# Side-chain replacements in a minibinder for a lipocalin-like protein

Our target is a lipocalin-like domain-containing protein from Flavobacteriaceae.

Target sequence: MKKPILFLALASMVAFTNCSKDDDDTDPIVGTWVSESSITPEGGETTTYKDIWIFEEDHTGAYTDTTNGQVNRETDFIWTKTDEGYEVDYAEEGVRNNETFTIGELLGETTLEKGGALIAMKE

Starting binder sequence: SAAYEAIARERNRAEPQQADAVVARRAREHGLTIAQPPGGLSLRLEPDYERGGYLLIASREARLERDGVVRRYRLDITLRLSPQ

Structure prediction before any mutation:
Amino acid sequence: MKKPILFLALASMVAFTNCSKDDDDTDPIVGTWVSESSITPEGGETTTYKDIWIFEEDHTGAYTDTTNGQVNRETDFIWTKTDEGYEVDYAEEGVRNNETFTIGELLGETTLEKGGALIAMKE
Amino acid sequence: SAAYEAIARERNRAEPQQADAVVARRAREHGLTIAQPPGGLSLRLEPDYERGGYLLIASREARLERDGVVRRYRLDITLRLSPQ
Repeated sequence: MKKPILFLALASMVAFTNCSKDDDDTDPIVGTWVSESSITPEGGETTTYKDIWIFEEDHTGAYTDTTNGQVNRETDFIWTKTDEGYEVDYAEEGVRNNETFTIGELLGETTLEKGGALIAMKE
Repeated sequence: SAAYEAIARERNRAEPQQADAVVARRAREHGLTIAQPPGGLSLRLEPDYERGGYLLIASREARLERDGVVRRYRLDITLRLSPQ
């Protein structure tokens, strides 16, 4: 099942329009998390990737994988908070395996982690 | 100095399995296979001129193969640290 890319754009617009909300009950997973990587052959050009997770308060979210700024793969997901962490169930098969994240800290920044490994930084 | 201590701690804690998984996934997207697993992790800190703050860059080298030809690749993971 494919979900429209419009969901990602609407989620971004909603985040901008809700800047005045003051709600201390918001789960710390809610927001945008980014991981950036690249691959460079010796003597060659760099290809850059971004992995982007957007977690929403309504327990939905969106994952995007970009290559050189262009969308490569994407899927919506649902998330559930459990005793083990934040379980993520991706809607589209073959994009990314289901996984459980935890929240950590690095240099005063909030991190998204999996099995003790740093996955992404909160934007 | 707190930044350098955090860099040193992350270098010692860096999860090879996560880095190898990223390498493997991106290699497959380019039609490449791993000929030799990634080497040791190198960390550096650079200014983030786009957003302010710093970029923490974790680098590894790996040998990847296409059509029987092995080349050396640099693989970077970049973490954006917000301005304080």

Structures and outcomes here are computed, not measured, with each effect inferred from how a prediction model rates the interface.

## Trial 1: p.Glu15Leu

We begin in the binder's first helix, where Glu15 only grazes target Gly115 and Ala117. With leucine, the design ranks better and becomes our incumbent, the design we build on. Leu15 brushes target Leu118, and neighbouring contacts rearrange: binder Ile7 takes over from Ala6 at target Leu107, and binder Gln17 from Gln18 at target Ala117. This greasy patch probably suits leucine better than a charge.

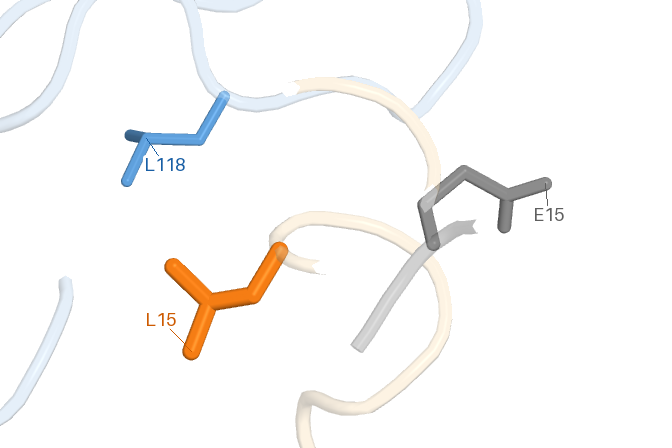
The p.Glu15Leu site, with the old binder laid onto the new pose: old side chain gray, new one orange, target Leu118 blue. Dashes in these pictures mark polar contacts in a single prediction; the text goes by what most predictions agree on, which may be fewer bonds.

## Trial 2: p.Ile7Glu + p.Arg74Gln

Binder Ile7 rests against target Leu107, while Arg74, in the binder's third strand, pairs backbones with target Thr40. Together the replacements are expected to hurt, so we keep the incumbent. Both contacts survive, but binder Leu81 leaves target Leu107. A carboxylate beside that leucine may be unwelcome, though we cannot separate the two changes.

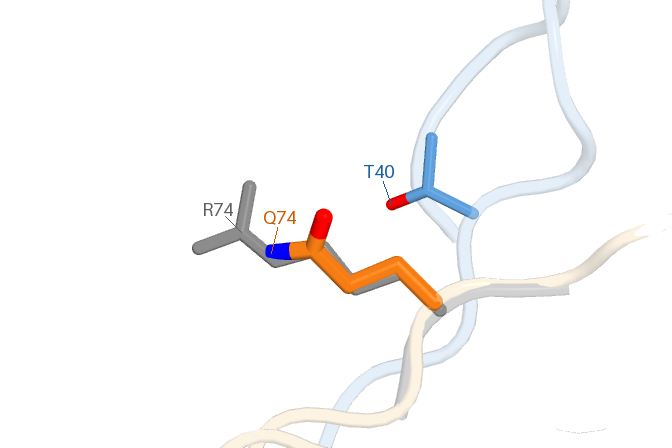
The p.Arg74Gln replacement beside target Thr40.

## Trial 3: p.Gln17Glu + p.Arg25Tyr

In the helix, binder Gln17 hydrogen-bonds to the backbone of target Ala117. Binder Arg25 forms salt bridges with target Asp51 and Asp65 and a hydrogen bond with target Tyr63. Predicted affinity decreases. Glu17 loses its hydrogen bond, and Tyr25 trades arginine's network for a hydrogen bond to target Arg73. Either loss could be responsible.

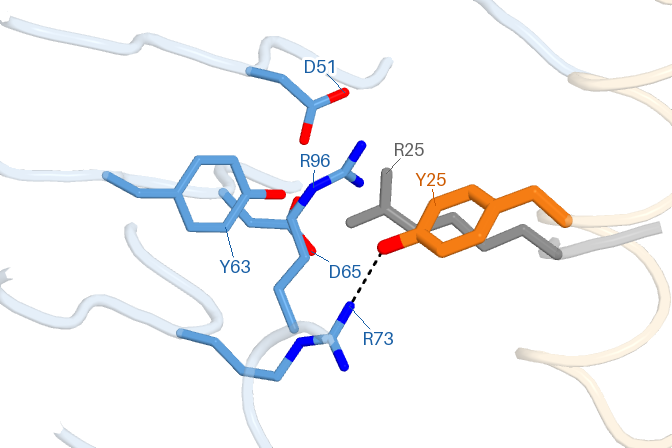
The p.Arg25Tyr replacement among target Asp51, Tyr63, Asp65, Arg73 and Arg96.

## Trial 4: p.Arg80Asn

Back on the binder's strand, Arg80 lies along target Glu36 and forms a salt bridge with it. Asparagine ranks worse. The short, neutral side chain only skims target Glu109 and Met121, and binder Arg51 also loses its bridge to target Glu123. The lost charge pairs may matter in this particular incumbent.

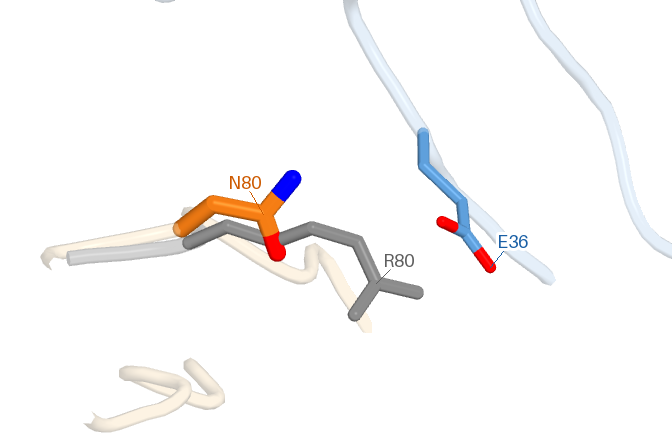
The p.Arg80Asn replacement with target Glu36.

## Trial 5: p.Leu75Lys

Now consider binder Leu75, which sits against target Ile39. Predicted affinity decreases sharply. Lysine still reaches that isoleucine, but binder Arg71 lets go of target Pro41 and Glu42, and binder Gln17 loses its hydrogen bond to target Ala117. A likely cause is the cost of bringing a charge against a nonpolar surface.

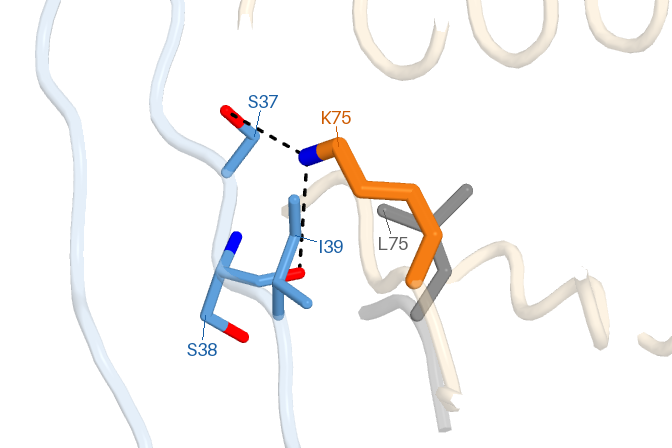
The p.Leu75Lys replacement near target Ser37, Ser38 and Ile39.

## Trial 6: p.Asp76Tyr + p.Thr78Tyr

Binder Asp76 and Thr78 make backbone hydrogen bonds with target Ser38 and Glu36, respectively. The double replacement ranks far worse. The binder can no longer be placed with confidence, so we have no new contacts to read. Perhaps one or both bulky rings disturb the strand pairing.

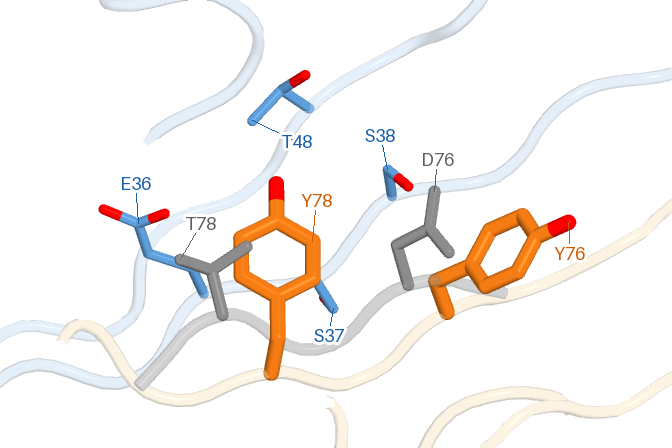
The p.Asp76Tyr + p.Thr78Tyr replacements with target Glu36, Ser37, Ser38 and Thr48.

## Trial 7: p.Arg11Val

In the helix, binder Arg11 touches target Leu106 and hydrogen-bonds to the backbone of target Glu105. Valine is expected to help, and it joins Leu15 in the incumbent. Val11 itself only brushes target Leu106 and Leu107, but binder Glu10, Ala14 and Leu15 gain contacts with target Leu107, Leu106 and Leu118, respectively. The smaller side chain may let the helix settle closer.

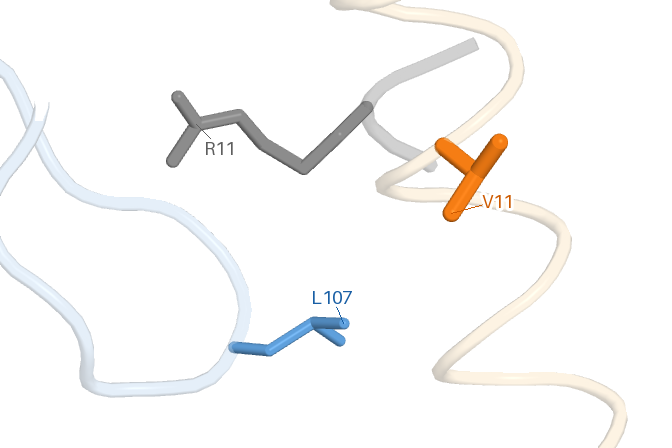
The p.Arg11Val replacement near target Leu107, with the old binder laid onto the new pose.

## Trial 8: p.Arg25Tyr

What about replacing binder Arg25 alone? It still engages target Asp51, Asp65 and Tyr63, despite nearby target Arg73 and Arg96. This variant ranks worse. Tyrosine makes only glancing contacts, and binder Leu75 slips off target Ile39. Pairing with the aspartates apparently outweighs repulsion from the target's arginines.

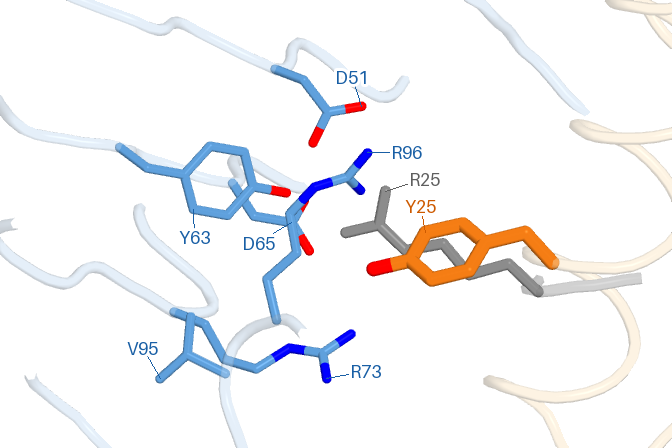
The p.Arg25Tyr replacement among target Asp51, Tyr63, Asp65, Arg73, Val95 and Arg96.

## Trial 9: p.Arg72Lys + p.Leu75Met

Binder Arg72 touches target Glu42 and pairs with its backbone, while binder Leu75 meets target Ile39. The ranking hardly moves, and the incumbent stays. Both new residues keep those contacts, and Lys72 adds a salt bridge to target Glu42. Each preserves its predecessor's chemistry, which probably explains the tie.

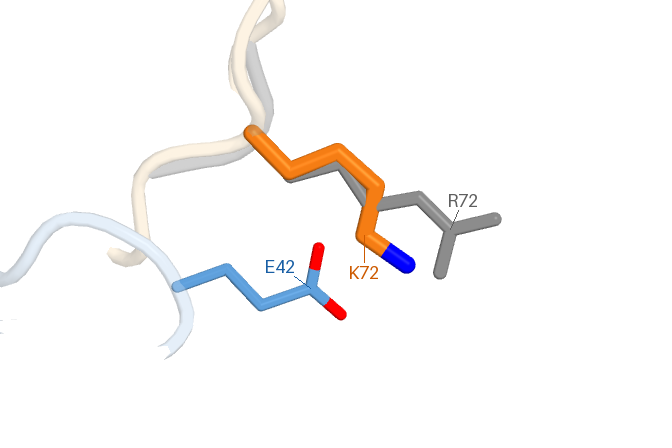
The p.Arg72Lys replacement beside target Glu42.

## Trial 10: p.Ser82Lys

In the binder's terminal loop, Ser82 hydrogen-bonds to target Glu109. Predicted affinity is about unchanged, so serine stays. Lysine forms a salt bridge with that glutamate and reaches target Glu123 and the backbone of target Lys122, while binder Ala14 loses target Leu106. The new polar contacts may gain little in competition with water.

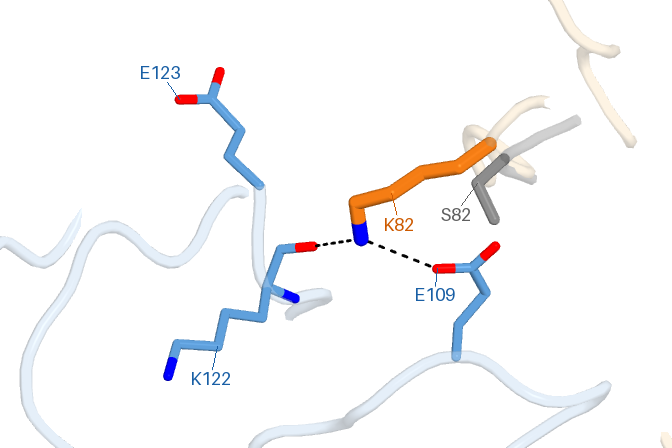
The p.Ser82Lys replacement with target Glu109, Lys122 and Glu123.

## Trial 11: p.Arg72Lys

Here we change only binder Arg72, the backbone partner of target Glu42. Lysine ranks level with the incumbent and is not adopted. It keeps the pairing and again adds a salt bridge, suggesting that either positive side chain serves here.

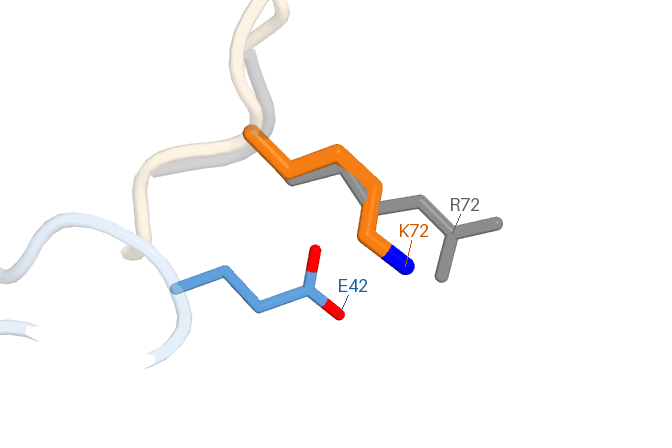
The p.Arg72Lys replacement with target Glu42.

## Trial 12: p.Leu81Phe

Near the strand's end, binder Leu81 leans on target Leu107. Phenylalanine is expected neither to help nor to hurt, and we keep leucine. The ring additionally reaches target Glu109 and Met121, but binder Glu10 and Arg13 lose contacts with target Leu107 and Glu105. Gains and losses may cancel.

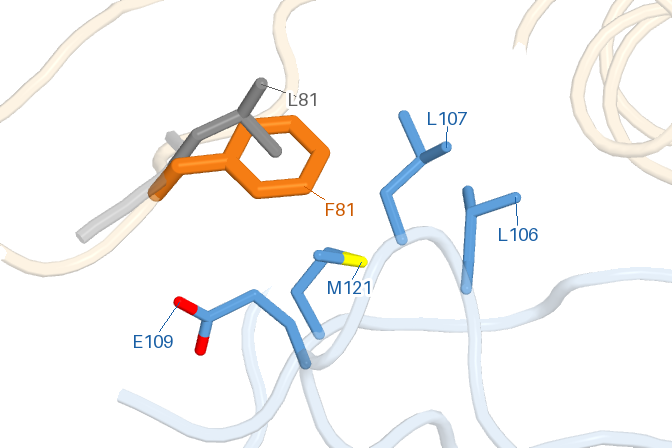
The p.Leu81Phe replacement among target Leu106, Leu107, Glu109 and Met121.

## Trial 13: p.Leu15Phe

Binder Leu15 now nestles against target Leu118. With phenylalanine, predicted affinity decreases. The ring keeps that contact, yet binder Glu10 and Ala14 part from target Leu107 and Leu106. The extra bulk plausibly props the helix away from the patch.

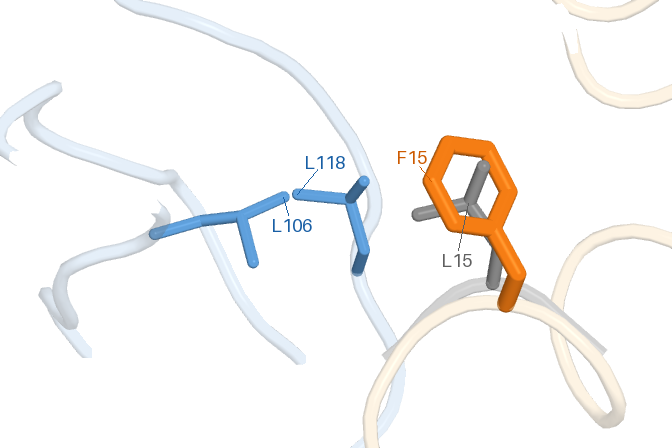
The p.Leu15Phe replacement near target Leu106 and Leu118.

## Trial 14: p.Arg26Leu + p.Leu81Arg

In the helix, binder Arg26 touches target Ile39 and Tyr49 and bridges to target Asp51 and Asp65. Binder Leu81 contacts target Leu107. The pair ranks about the same, leaving the incumbent in place. The binder repositions: Leu26 retains target Ile39, Arg81 bridges to target Glu36, and binder Val22 and Arg25 meet target Tyr49. These contacts may offset the lost bridges.

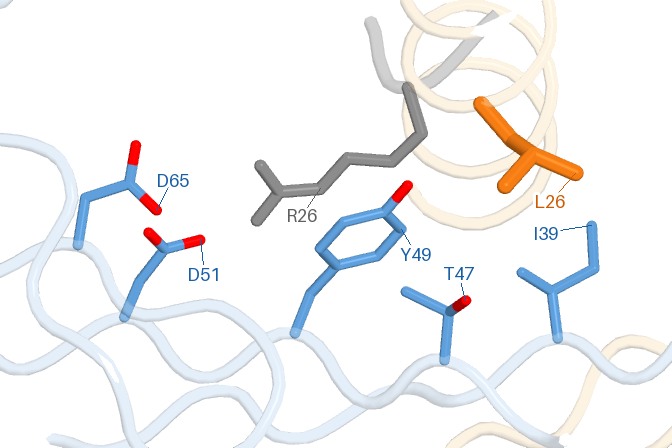
The p.Arg26Leu replacement among target Ile39, Thr47, Tyr49, Asp51 and Asp65.

## Trial 15: p.Gln18Ile + p.Leu75Gln

From the helix, binder Gln18 touches target Leu118 and hydrogen-bonds to target Ser35 and the backbone of target Ile119. Binder Leu75 adjoins target Ile39. Predicted affinity increases, and both replacements enter the incumbent.

Ile18 gives up the hydrogen bonds but stays on target Leu118, and Gln75 stays on target Ile39. Binder Val22 gains target Ile39 and Tyr49, while binder Arg13 switches from the backbone of target Glu105 to that of target Gly116. Isoleucine may suit the nonpolar patch, and glutamine avoids lysine's charge, but neither can take the credit alone.

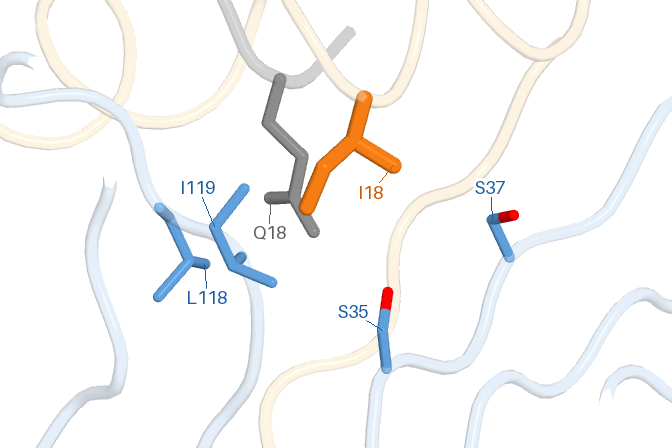
The p.Gln18Ile replacement with target Ser35, Ser37, Leu118 and Ile119.

## Trial 16: p.Leu15Tyr

We return to binder Leu15, still against target Leu118. Tyrosine is expected to hurt badly. It finds no stable partner, the binder moves, and binder Ala14 loses its backbone hydrogen bond to target Leu118. As with phenylalanine, an aromatic ring seems too large here.

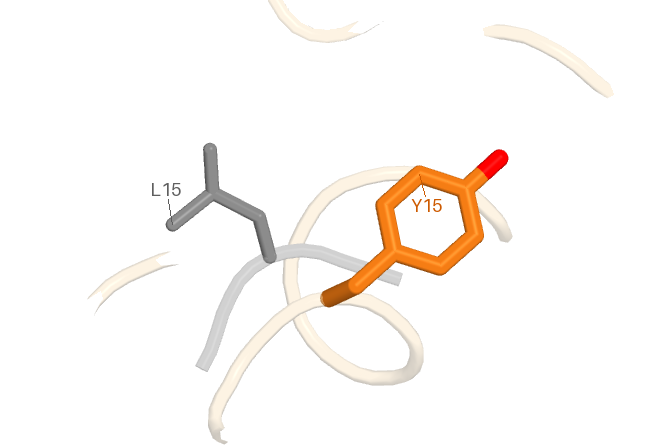
The p.Leu15Tyr replacement, with the old binder laid onto the new pose.

## Trial 17: p.Arg74Tyr

Binder Arg74 holds target Thr40 through its backbone. Predicted affinity stays about level, and arginine remains. Tyrosine preserves the pairing and adds contact with target Glu42. The backbone seems to do the work, which hints, without proving it, that p.Ile7Glu was the trouble in trial 2.

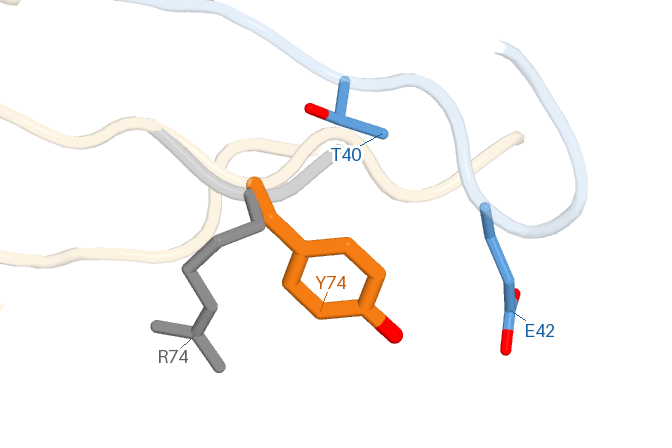
The p.Arg74Tyr replacement beside target Thr40 and Glu42.

## Trial 18: p.Arg80Asn

In the present incumbent, binder Arg80 still bridges to target Glu36. This time asparagine ranks about the same, and it is not carried forward. As in trial 4, that bridge disappears along with the one from binder Arg51 to target Glu123. The contacts do not explain the different outcomes; the surrounding sequence apparently matters.

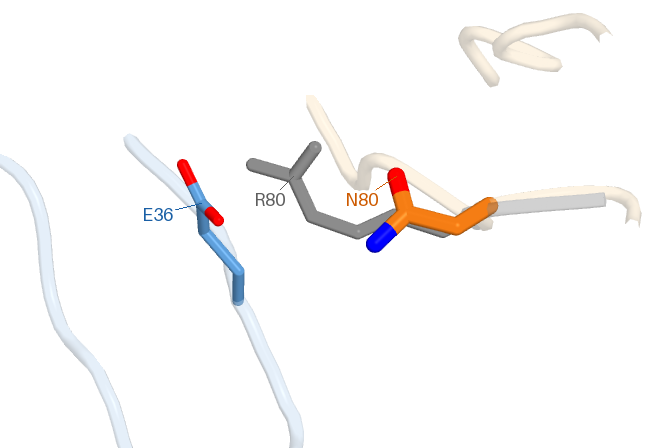
The p.Arg80Asn replacement near target Glu36.

## Trial 19: p.Ala14Trp + p.Gln17Glu

Binder Ala14 touches target Leu106 and shares a backbone hydrogen bond with target Leu118, while binder Gln17 lies against target Ala117. The result ranks far worse. Trp14 contacts target Leu106, Glu113 and Leu118 but lacks the backbone bond, and binder Arg13 loses target Gly116. Glu17 stays on target Ala117. Crowding by tryptophan is plausible, although Glu17 was also part of the setback in trial 3.

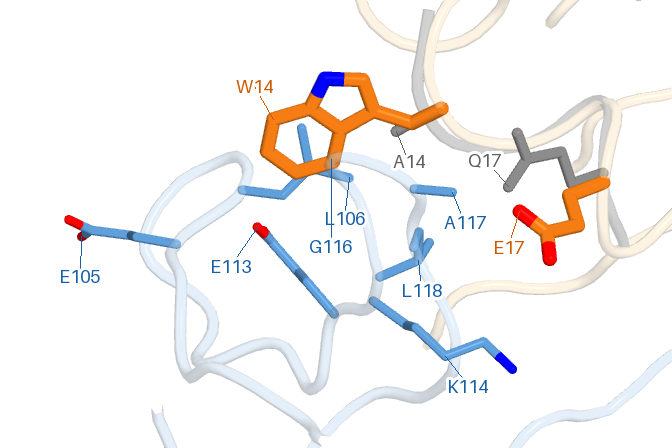
The p.Ala14Trp + p.Gln17Glu replacements with target residues including Leu106, Glu113, Gly116, Ala117 and Leu118.

## What this target wants from a binder

Our best design is the incumbent from trial 15, carrying p.Arg11Val + p.Glu15Leu + p.Gln18Ile + p.Leu75Gln. It ranks far better than the start, and its interface is confidently predicted.

Final binder sequence: SAAYEAIAREVNRALPQIADAVVARRAREHGLTIAQPPGGLSLRLEPDYERGGYLLIASREARLERDGVVRRYRQDITLRLSPQ

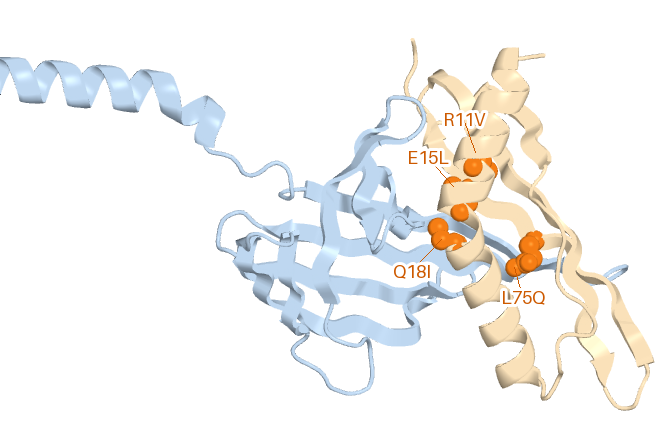
The whole final complex, with the target pale blue, the binder pale orange and the side chains that differ from the start as orange spheres.

So what do the predictions favor? First, a helix presenting modest nonpolar side chains to target Leu106, Leu107 and Leu118. Binder Val11 and Leu15 each have support from a single replacement; the case for Ile7, Ala14 and Ile18 rests on paired changes. Farther along, binder position 25 favors arginine over tyrosine near target Asp65.

Second, they favor a strand whose positions 72, 74, 76 and 78 pair backbones with target Glu42, Thr40, Ser38 and Glu36. Binder position 72 accepts lysine and 74 accepts tyrosine. Position 75, facing target Ile39, appears to want an uncharged side chain: leucine, or methionine or glutamine in the combinations tried.

Finally, the predictions argue against aromatic rings at binder position 15, lysine at 75, tyrosines together at 76 and 78, and tryptophan at 14 combined with glutamate at 17. Added salt bridges at 72 or 82 bring no predicted gain, so an extra contact alone is a poor reason to keep a replacement.